The target is cell fate regulator YlbF, of the YheA/YmcA/DUF963 family, from Ignavigranum ruoffiae.

Target sequence: MNNNIYDTANQLERDLRNLESYQALKAIMTEIHNNAQSADLFSDYRKQTQAYQQKILKAEQVTEEELAQLQDLTDKVKKDPLINKLMQEEQRVSQVIHDIYGMINRPLEELYRFDS
Starting nanobody, numbered sequentially along the chain: QVQLQESGGGLVQAGGSLRLSCAVSGSNSRILATGWYRQAPGKQREFVASITSGGGTNYRDSVKGRFTISRDNAKNTVYLQMNSLKPEDTAVYYCNALASSEVGGFLLYFYWGQGTQVTVSS

The predicted pose of the binder on its target:
Amino acid sequence: MNNNIYDTANQLERDLRNLESYQALKAIMTEIHNNAQSADLFSDYRKQTQAYQQKILKAEQVTEEELAQLQDLTDKVKKDPLINKLMQEEQRVSQVIHDIYGMINRPLEELYRFDS
Amino acid sequence: QVQLQESGGGLVQAGGSLRLSCAVSGSNSRILATGWYRQAPGKQREFVASITSGGGTNYRDSVKGRFTISRDNAKNTVYLQMNSLKPEDTAVYYCNALASSEVGGFLLYFYWGQGTQVTVSS
Repeated sequence: MNNNIYDTANQLERDLRNLESYQALKAIMTEIHNNAQSADLFSDYRKQTQAYQQKILKAEQVTEEELAQLQDLTDKVKKDPLINKLMQEEQRVSQVIHDIYGMINRPLEELYRFDS
Repeated sequence: QVQLQESGGGLVQAGGSLRLSCAVSGSNSRILATGWYRQAPGKQREFVASITSGGGTNYRDSVKGRFTISRDNAKNTVYLQMNSLKPEDTAVYYCNALASSEVGGFLLYFYWGQGTQVTVSS
């Protein structure tokens, strides 16, 4: 057997880098980094959403001040045209990755399917 | 895009009960947690209850024992059962969700519903 799964995976990585949606995501990331207002807003949003996730997982309560900040950041992110575009392109790339994971998982799913 | 639709608000006498519903729909995003928050006039929005995808729950101290958050996965709906309601529970109740894409959670998305009014009279 001469099937090299890692050569195939390397080709998949190259193909992913060439996807139109990936290239659009890369381009919008560059635009955001070149716009200080959008870059700071995006960084703050990521930090605050990650902090919120950690508190929820640890069953800690979010303070009223933290919630107000997250609400404000969410409104601002929704209105920022660069970050809005980034979120759209990220979801497009995410769909491709989701489909690929489904294909890769099929062989194991088939082995464990019993009457379902 | 995740969409959240609240329902079940209304007017109820003190000591009564209401059940709020939050229907969650939208894209193939993974919902990591859903929560209920409330805002009374002139006050900041405050945490009420949350439920994670793993089933873990958390409650504001002032509602523990009276409110119960639950999830029906078949209907993609999160509920807030509110018992022994008090006038201080009067507020607009908002559902929110924390979601991620399938891409390892590099970016988290925070969504709000439009809110439903709960009014508790004496």

Every structure and binding effect described here is computed; none of these binders has been made or tested in a laboratory.

Q: Take two neighbors in CDR3, the binder's longest loop. Leu107 lies against the target's Phe42, Arg46 and Met87. Leu108 rests on Thr49, Gln50 and Gln53, and its backbone hydrogen-bonds to Tyr45. What do L107I + L108W do to the starting design?

A: Binding is predicted to stay about the same, so the starting design is kept. Ile107 still touches the target's Phe42 and Arg46 but loses Met87. Trp108 hydrogen-bonds to Gln53 and lies against it, while its backbone now bonds to Thr49. Contacts are exchanged rather than clearly added, which may be why little changes.

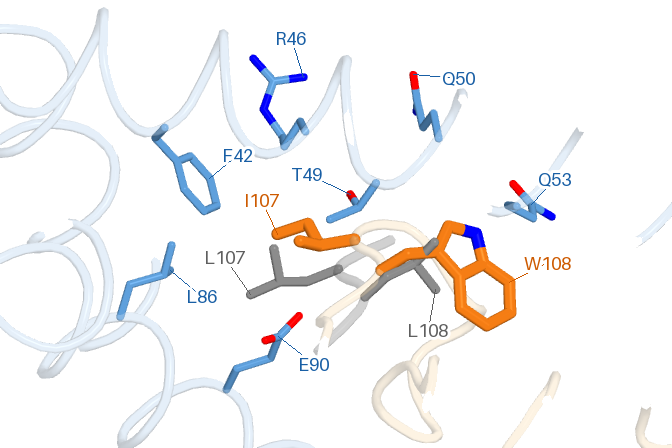
L107I and L108W near the target's Phe42, Arg46, Thr49 and Gln53, with old side chains gray, new ones orange and target residues blue. In every panel, a dashed line is a polar contact in that particular model; the text goes by what most predictions agree on, which may be fewer bonds.

Q: Now consider N28Y + V103Q. Asn28, in CDR1, hydrogen-bonds to the target's Gln95. Val103, in CDR3, sits against Ser94 and Ile97. Does a large aromatic at one site and a polar chain at the other help?

A: This step ranks level with the best design so far, and neither substitution is carried forward. Tyr28 settles against the target's Gln95 and His98, with a backbone hydrogen bond to Ser94. Gln103 touches the same two residues as Val103 did. Tyr28's wider contact perhaps only makes up for the lost side-chain bond to Gln95.

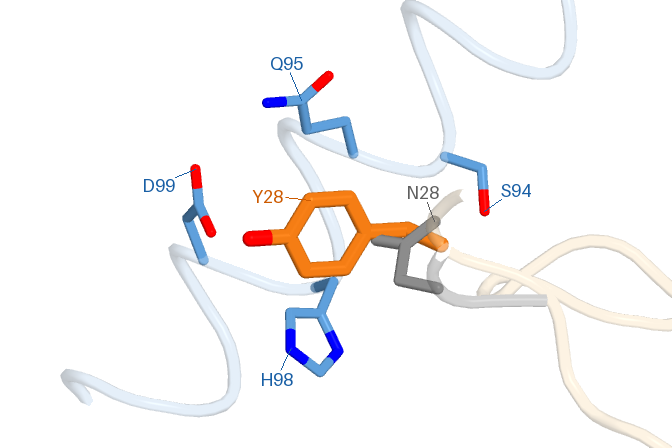
N28Y beside the target's Ser94, Gln95, His98 and Asp99.

Q: What if both substitutions replace leucine with something polar, L32H + L107Q? Leu32, in CDR1, makes only slight contact with the target's Gln53. Leu107 still lies against Phe42, Arg46 and Met87.

A: The pair is expected to be a stronger binder, and both substitutions are kept. His32 touches Gln53 as lightly as Leu32 did. Gln107 keeps contact with the target's Phe42 and Arg46 and adds a hydrogen bond to Arg46. A polar chain plausibly suits a spot beside a charged arginine, though the step cannot separate the two substitutions.

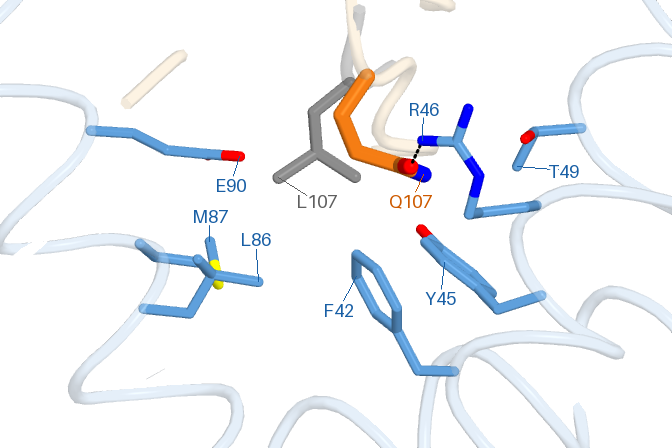
L107Q near the target's Phe42, Arg46, Met87 and Glu90.

Q: Gln107 now touches the target's Phe42 and Arg46 and hydrogen-bonds to Arg46, while Leu108 rests on Thr49, Gln50 and Gln53. What follows from Q107I + L108K?

A: No real change is predicted, and the best design so far stands. Ile107 reaches only the target's Phe42, and Lys108 only Gln53. Elsewhere, the binder's Phe110 gains contact with Thr49. The thinner contacts at these two positions would suggest a loss, so they do not explain the result.

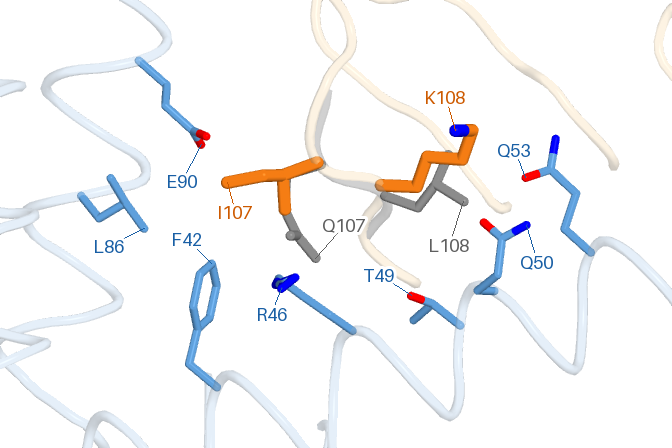
Q107I and L108K near the target's Phe42, Arg46, Thr49 and Gln53.

Q: Further along CDR3, Val103 sits against the target's Ile97 and Tyr101. Phe110 lies against Tyr52, Leu67 and Leu70, with a backbone hydrogen bond to Tyr45. How does V103N + F110L fare?

A: It ranks better, and both substitutions join the best design so far. Asn103 stays against the target's Ile97. Leu110 keeps the backbone bond to Tyr45 and its contact with Tyr52 and Leu70, giving up Leu67. These local contacts hardly grow, so they leave the gain unexplained, and it belongs to the pair.

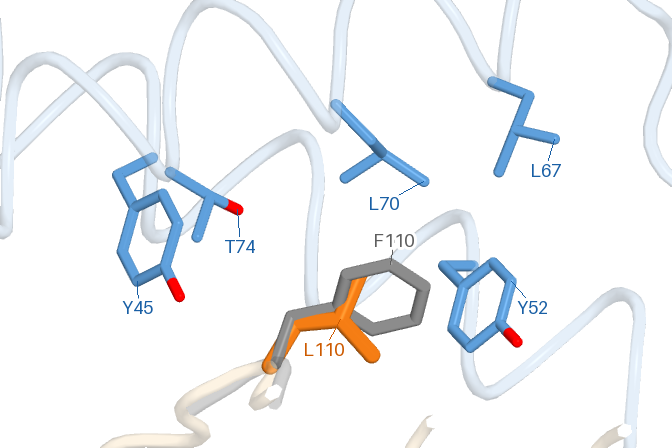
F110L near the target's Tyr45, Tyr52, Leu67 and Leu70.

Q: Two larger aromatics come next, S29Y + N96W. Ser29, in CDR1, only grazes the target's Gln91. Asn96, in CDR3, hydrogen-bonds to Tyr52. Is the extra size useful?

A: The new pair is a better predicted binder, and it is carried forward. Tyr29 now rests on the target's Gln91, and Trp96 lies across Tyr52 and Ile56. The binder's Phe47 also picks up Ile56 and Val62. The likely reason is greater nonpolar contact around Ile56, although the two substitutions are not tested apart.

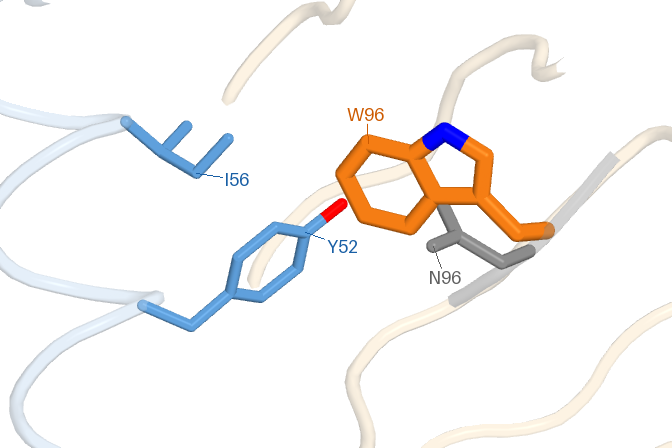
N96W beside the target's Tyr52 and Ile56.

Q: Can longer side chains improve the edges of CDR1 and CDR2? In S27T + S50Q, Ser27 has slight contact with the target's Gln91, and Ser50 sits against Ile56.

A: Predicted binding is essentially unchanged, so both serines stay. Thr27 forms a backbone hydrogen bond to the target's Gln91. Gln50 still touches Ile56 and also bonds to its backbone. Meanwhile the binder's Tyr37 loses its contact with Tyr52, and Phe47 its contact with Ile56. Gains and losses may roughly cancel.

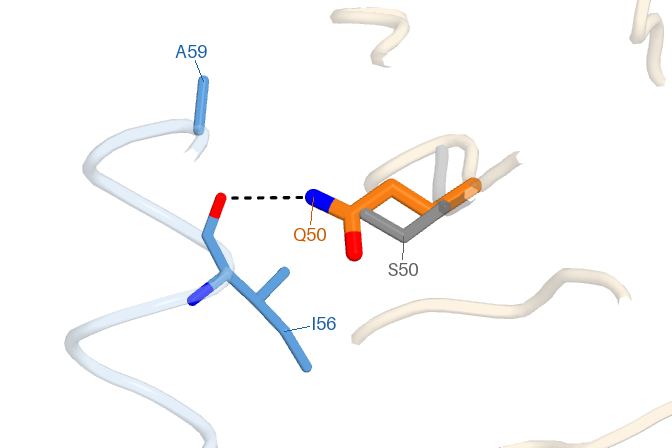
S50Q beside the target's Ile56 and Ala59.

Q: Ser101, in CDR3, lies against the target's Glu90 and hydrogen-bonds to Gln91. Leu108 rests on Thr49 and Gln53. What happens with S101D + L108F, one adding charge and the other an aromatic ring?

A: This step ranks far worse, and the best design so far is unchanged. Asp101 keeps only a faint touch on the target's Ser94, and Phe108 holds Gln53 but not Thr49. Repulsion between Asp101 and the target's like-charged Glu90 is a plausible cause, but Phe108 may contribute.

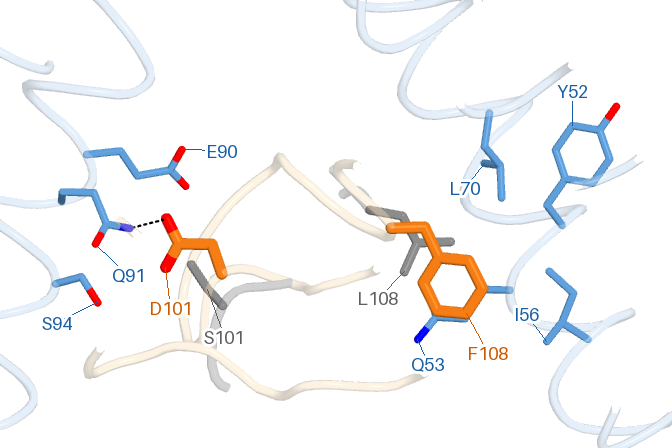
S101D and L108F near the target's Gln53, Glu90, Gln91 and Ser94, with the old binder laid onto the new pose.

Q: Asn103 sits against the target's Ile97 and Tyr101. Leu110 lies on Leu70, with backbone hydrogen bonds to Tyr45 and Lys78. What does N103V + L110M do?

A: The combination is predicted to diminish binding, and it is not kept. Val103 retains the target's Ile97 but not Tyr101. Met110 touches Tyr52 and Leu70 and keeps only the backbone bond to Tyr45. Elsewhere, the binder's Arg60 loses its salt bridge with Glu64; losing that pairing of opposite charges may be part of the cost.

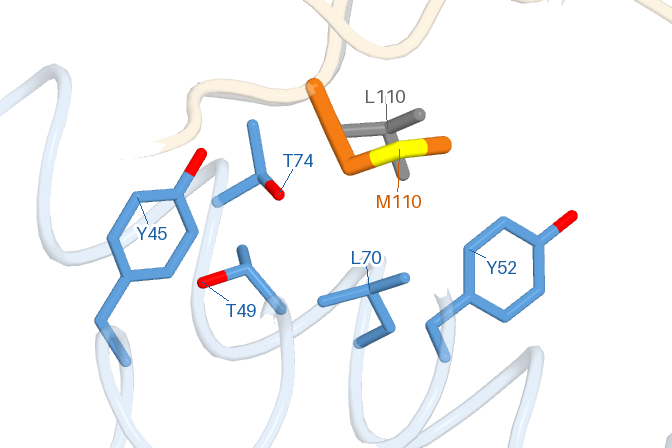
L110M near the target's Tyr45, Tyr52 and Leu70.

Q: Consider S50K + L98V. Ser50 sits against the target's Ile56, and Leu98, in CDR3, lies against Tyr52 and Gln53. Does the interface accept a long charged chain and a shortened nonpolar one?

A: It is expected to be a much weaker binder, and the best design so far remains. The modelled placement is too uncertain to read contacts for Lys50 or Val98. One possibility is that burying lysine's charge near the nonpolar Ile56 is costly, but the shorter Val98 could matter as much.

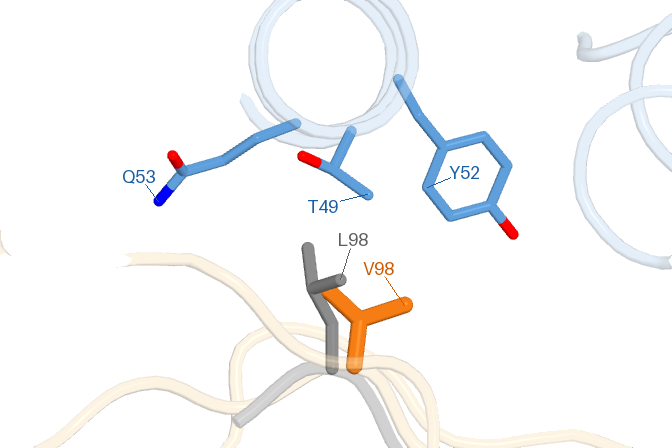
L98V near the target's Thr49, Tyr52 and Gln53.

Q: How much depends on a single hydroxyl? In Y29F + N103V, Tyr29 rests on the target's Gln91, and Asn103 on Ile97 and Tyr101.

A: The pair ranks worse and is dropped. Phe29 has no steady contact with the target, while Val103 lies against Ser94 and Ile97. Phenylalanine lacks tyrosine's polar hydroxyl, which may suit it less to the surroundings of the polar Gln91. The change at 103 could also account for some of the loss.

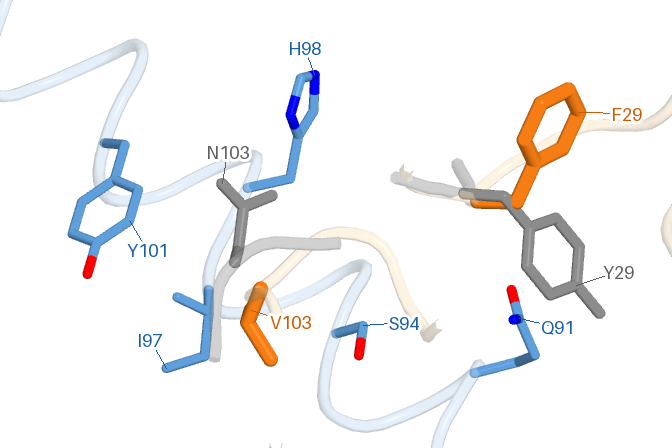
Y29F and N103V near the target's Gln91, Ser94, Ile97 and Tyr101.

Q: Gln107 touches the target's Phe42 and Arg46, hydrogen-bonds to Arg46 and Thr49, and has a backbone bond to Glu90. Ser101 touches Glu90 and bonds to Gln91. What does S101V + Q107R bring?

A: A large drop in binding is predicted, so both old residues stay. Arg107 gains a salt bridge with the target's Glu90 but loses its contact and bonds with Arg46 and Thr49. Val101 still touches Glu90, yet its nonpolar side chain cannot replace serine's bond to Gln91. That loss may contribute, though the shares are unknown.

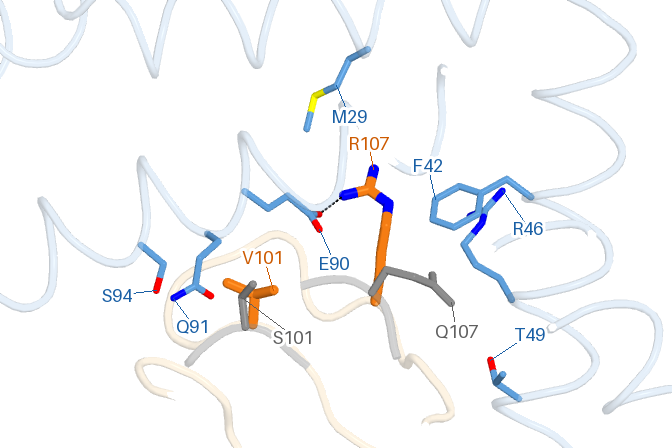
S101V and Q107R near the target's Phe42, Arg46, Glu90 and Gln91.

Q: What do two tyrosines do in T57Y + L108Y? Thr57, in CDR2, barely meets the target's Ala59, while Leu108 rests on Thr49 and Gln53.

A: They make a poorer predicted binder, and neither is kept. Tyr57 gains nothing firm. Tyr108 actually touches more of the target, meeting Thr49, Gln50 and Gln53, with a backbone bond to Thr49. However, the binder's Ser101 loses its contacts with Glu90 and Gln91, so disturbance there may outweigh the local gain.

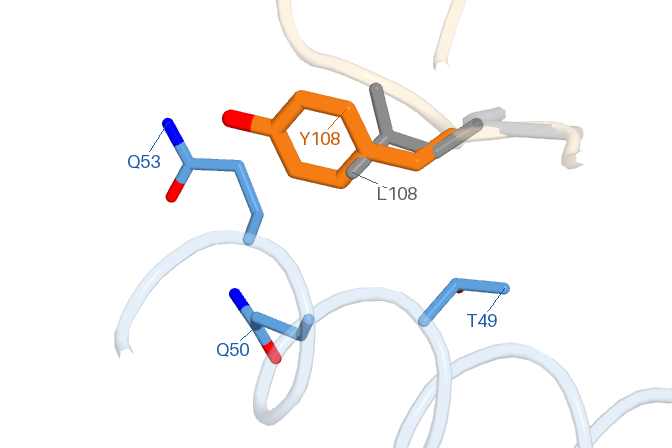
L108Y near the target's Thr49, Gln50 and Gln53.

Q: Asn58, in CDR2, lies against the target's Ala59 and hydrogen-bonds to the backbone of Glu60. Gln107 has its contacts with Phe42, Arg46, Thr49 and Glu90. What is the effect of N58G + Q107I?

A: The step ranks far worse, leaving the best design so far in place. The whole binder shifts in the model. Gly58 only grazes the target's Gln61, while Ile107 lies against Phe42, Leu86, Met87 and Glu90. Glycine has no side chain to renew the bond to Glu60, a likely part of the loss.

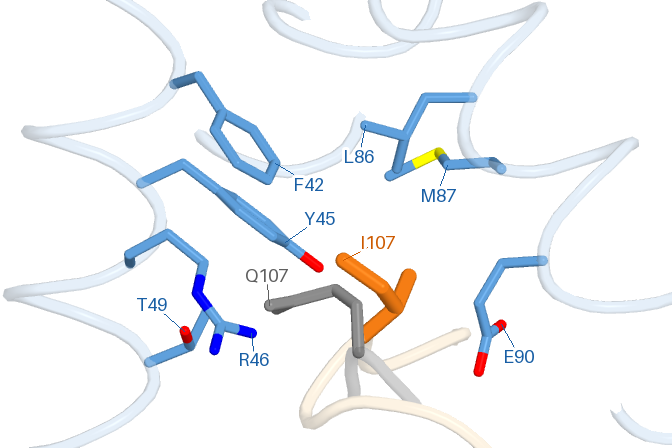
Q107I near the target's Phe42, Arg46, Leu86, Met87 and Glu90.

Q: Are slightly bulkier residues acceptable in S50V + S101T? Ser50 sits against the target's Ile56; Ser101 touches Glu90 and bonds to Gln91.

A: Binding is predicted to fall sharply, and both serines remain. Val50 keeps the target's Ile56. Thr101 keeps Glu90 but loses the bond to Gln91, even though it still carries a hydroxyl. Its extra bulk may fit poorly there, but Val50 cannot be excluded as a cause.

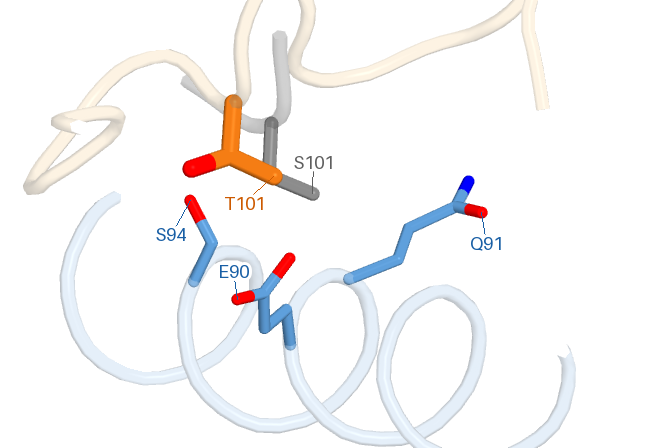
S101T near the target's Glu90, Gln91 and Ser94.

Q: Finally, take L108N + Y109F. Leu108 rests on the target's Thr49 and Gln53. Tyr109 lies against Tyr45, Val77, Met87 and Glu90, and hydrogen-bonds to Glu90. Can these contacts be spared?

A: The result is a far weaker predicted binder, so the pair is rejected. Asn108 bonds to the target's Gln53 without resting on Thr49. Phe109 keeps Tyr45 and Met87 but loses Val77 and Glu90. Without tyrosine's hydroxyl it cannot hydrogen-bond to Glu90, which probably accounts for some of the fall.

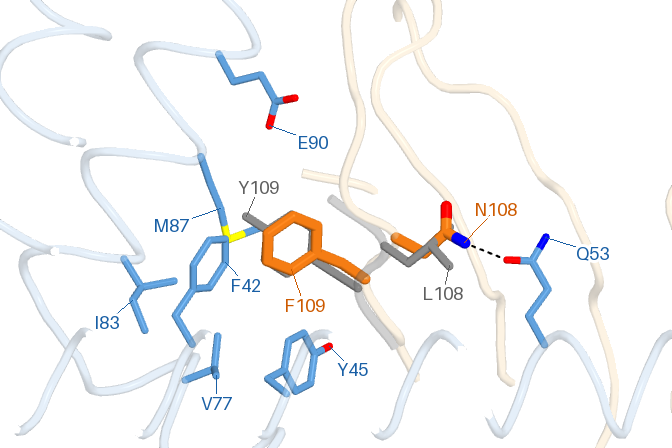
L108N and Y109F near the target's Tyr45, Gln53, Val77, Met87 and Glu90.

The overall best is therefore the design carrying S29Y + L32H + N96W + V103N + L107Q + F110L, which ranks far better than the start.

Final sequence: QVQLQESGGGLVQAGGSLRLSCAVSGSNYRIHATGWYRQAPGKQREFVASITSGGGTNYRDSVKGRFTISRDNAKNTVYLQMNSLKPEDTAVYYCWALASSENGGFQLYLYWGQGTQVTVSS

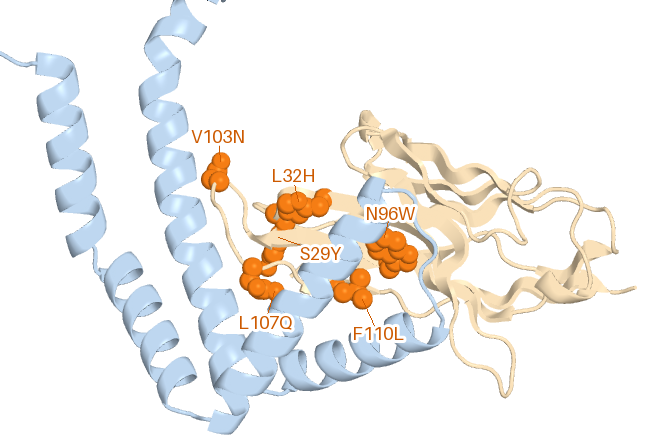
The whole final complex, target pale blue and binder pale orange, with side chains that differ from the start shown as orange spheres.

Q: What, then, does this target want from a binder?

A: The predictions favor a CDR3 that mixes nonpolar contact with well-placed polar groups. Around the target's Tyr52 and Ile56, they favor Trp96 and Leu98, with a small Ser50 beside them; Gln50 is tolerated, while Lys50 and Val50 appear only in much weaker pairs. Near Glu90 and Gln91, Ser101 looks hard to replace: Asp, Val and Thr all accompany large predicted losses, though never alone. Tyr109 seems valuable for combining a ring with a hydroxyl.

Asn103 looks preferable to Val, since both returns to Val rank worse, each with a partner. Leu108 is the safest choice at its position: Trp and Lys bring no gain, and Phe, Tyr and Asn appear in weaker pairs. Gln107 suits Arg46 and Thr49, but Ile107 is once tolerated, so its need is less certain. At the edges, Tyr29 beside Gln91 and Asn58 beside Glu60 are worth keeping. Best avoided are negative charge near Glu90, added bulk at 101 and the loss of the side chain at 58.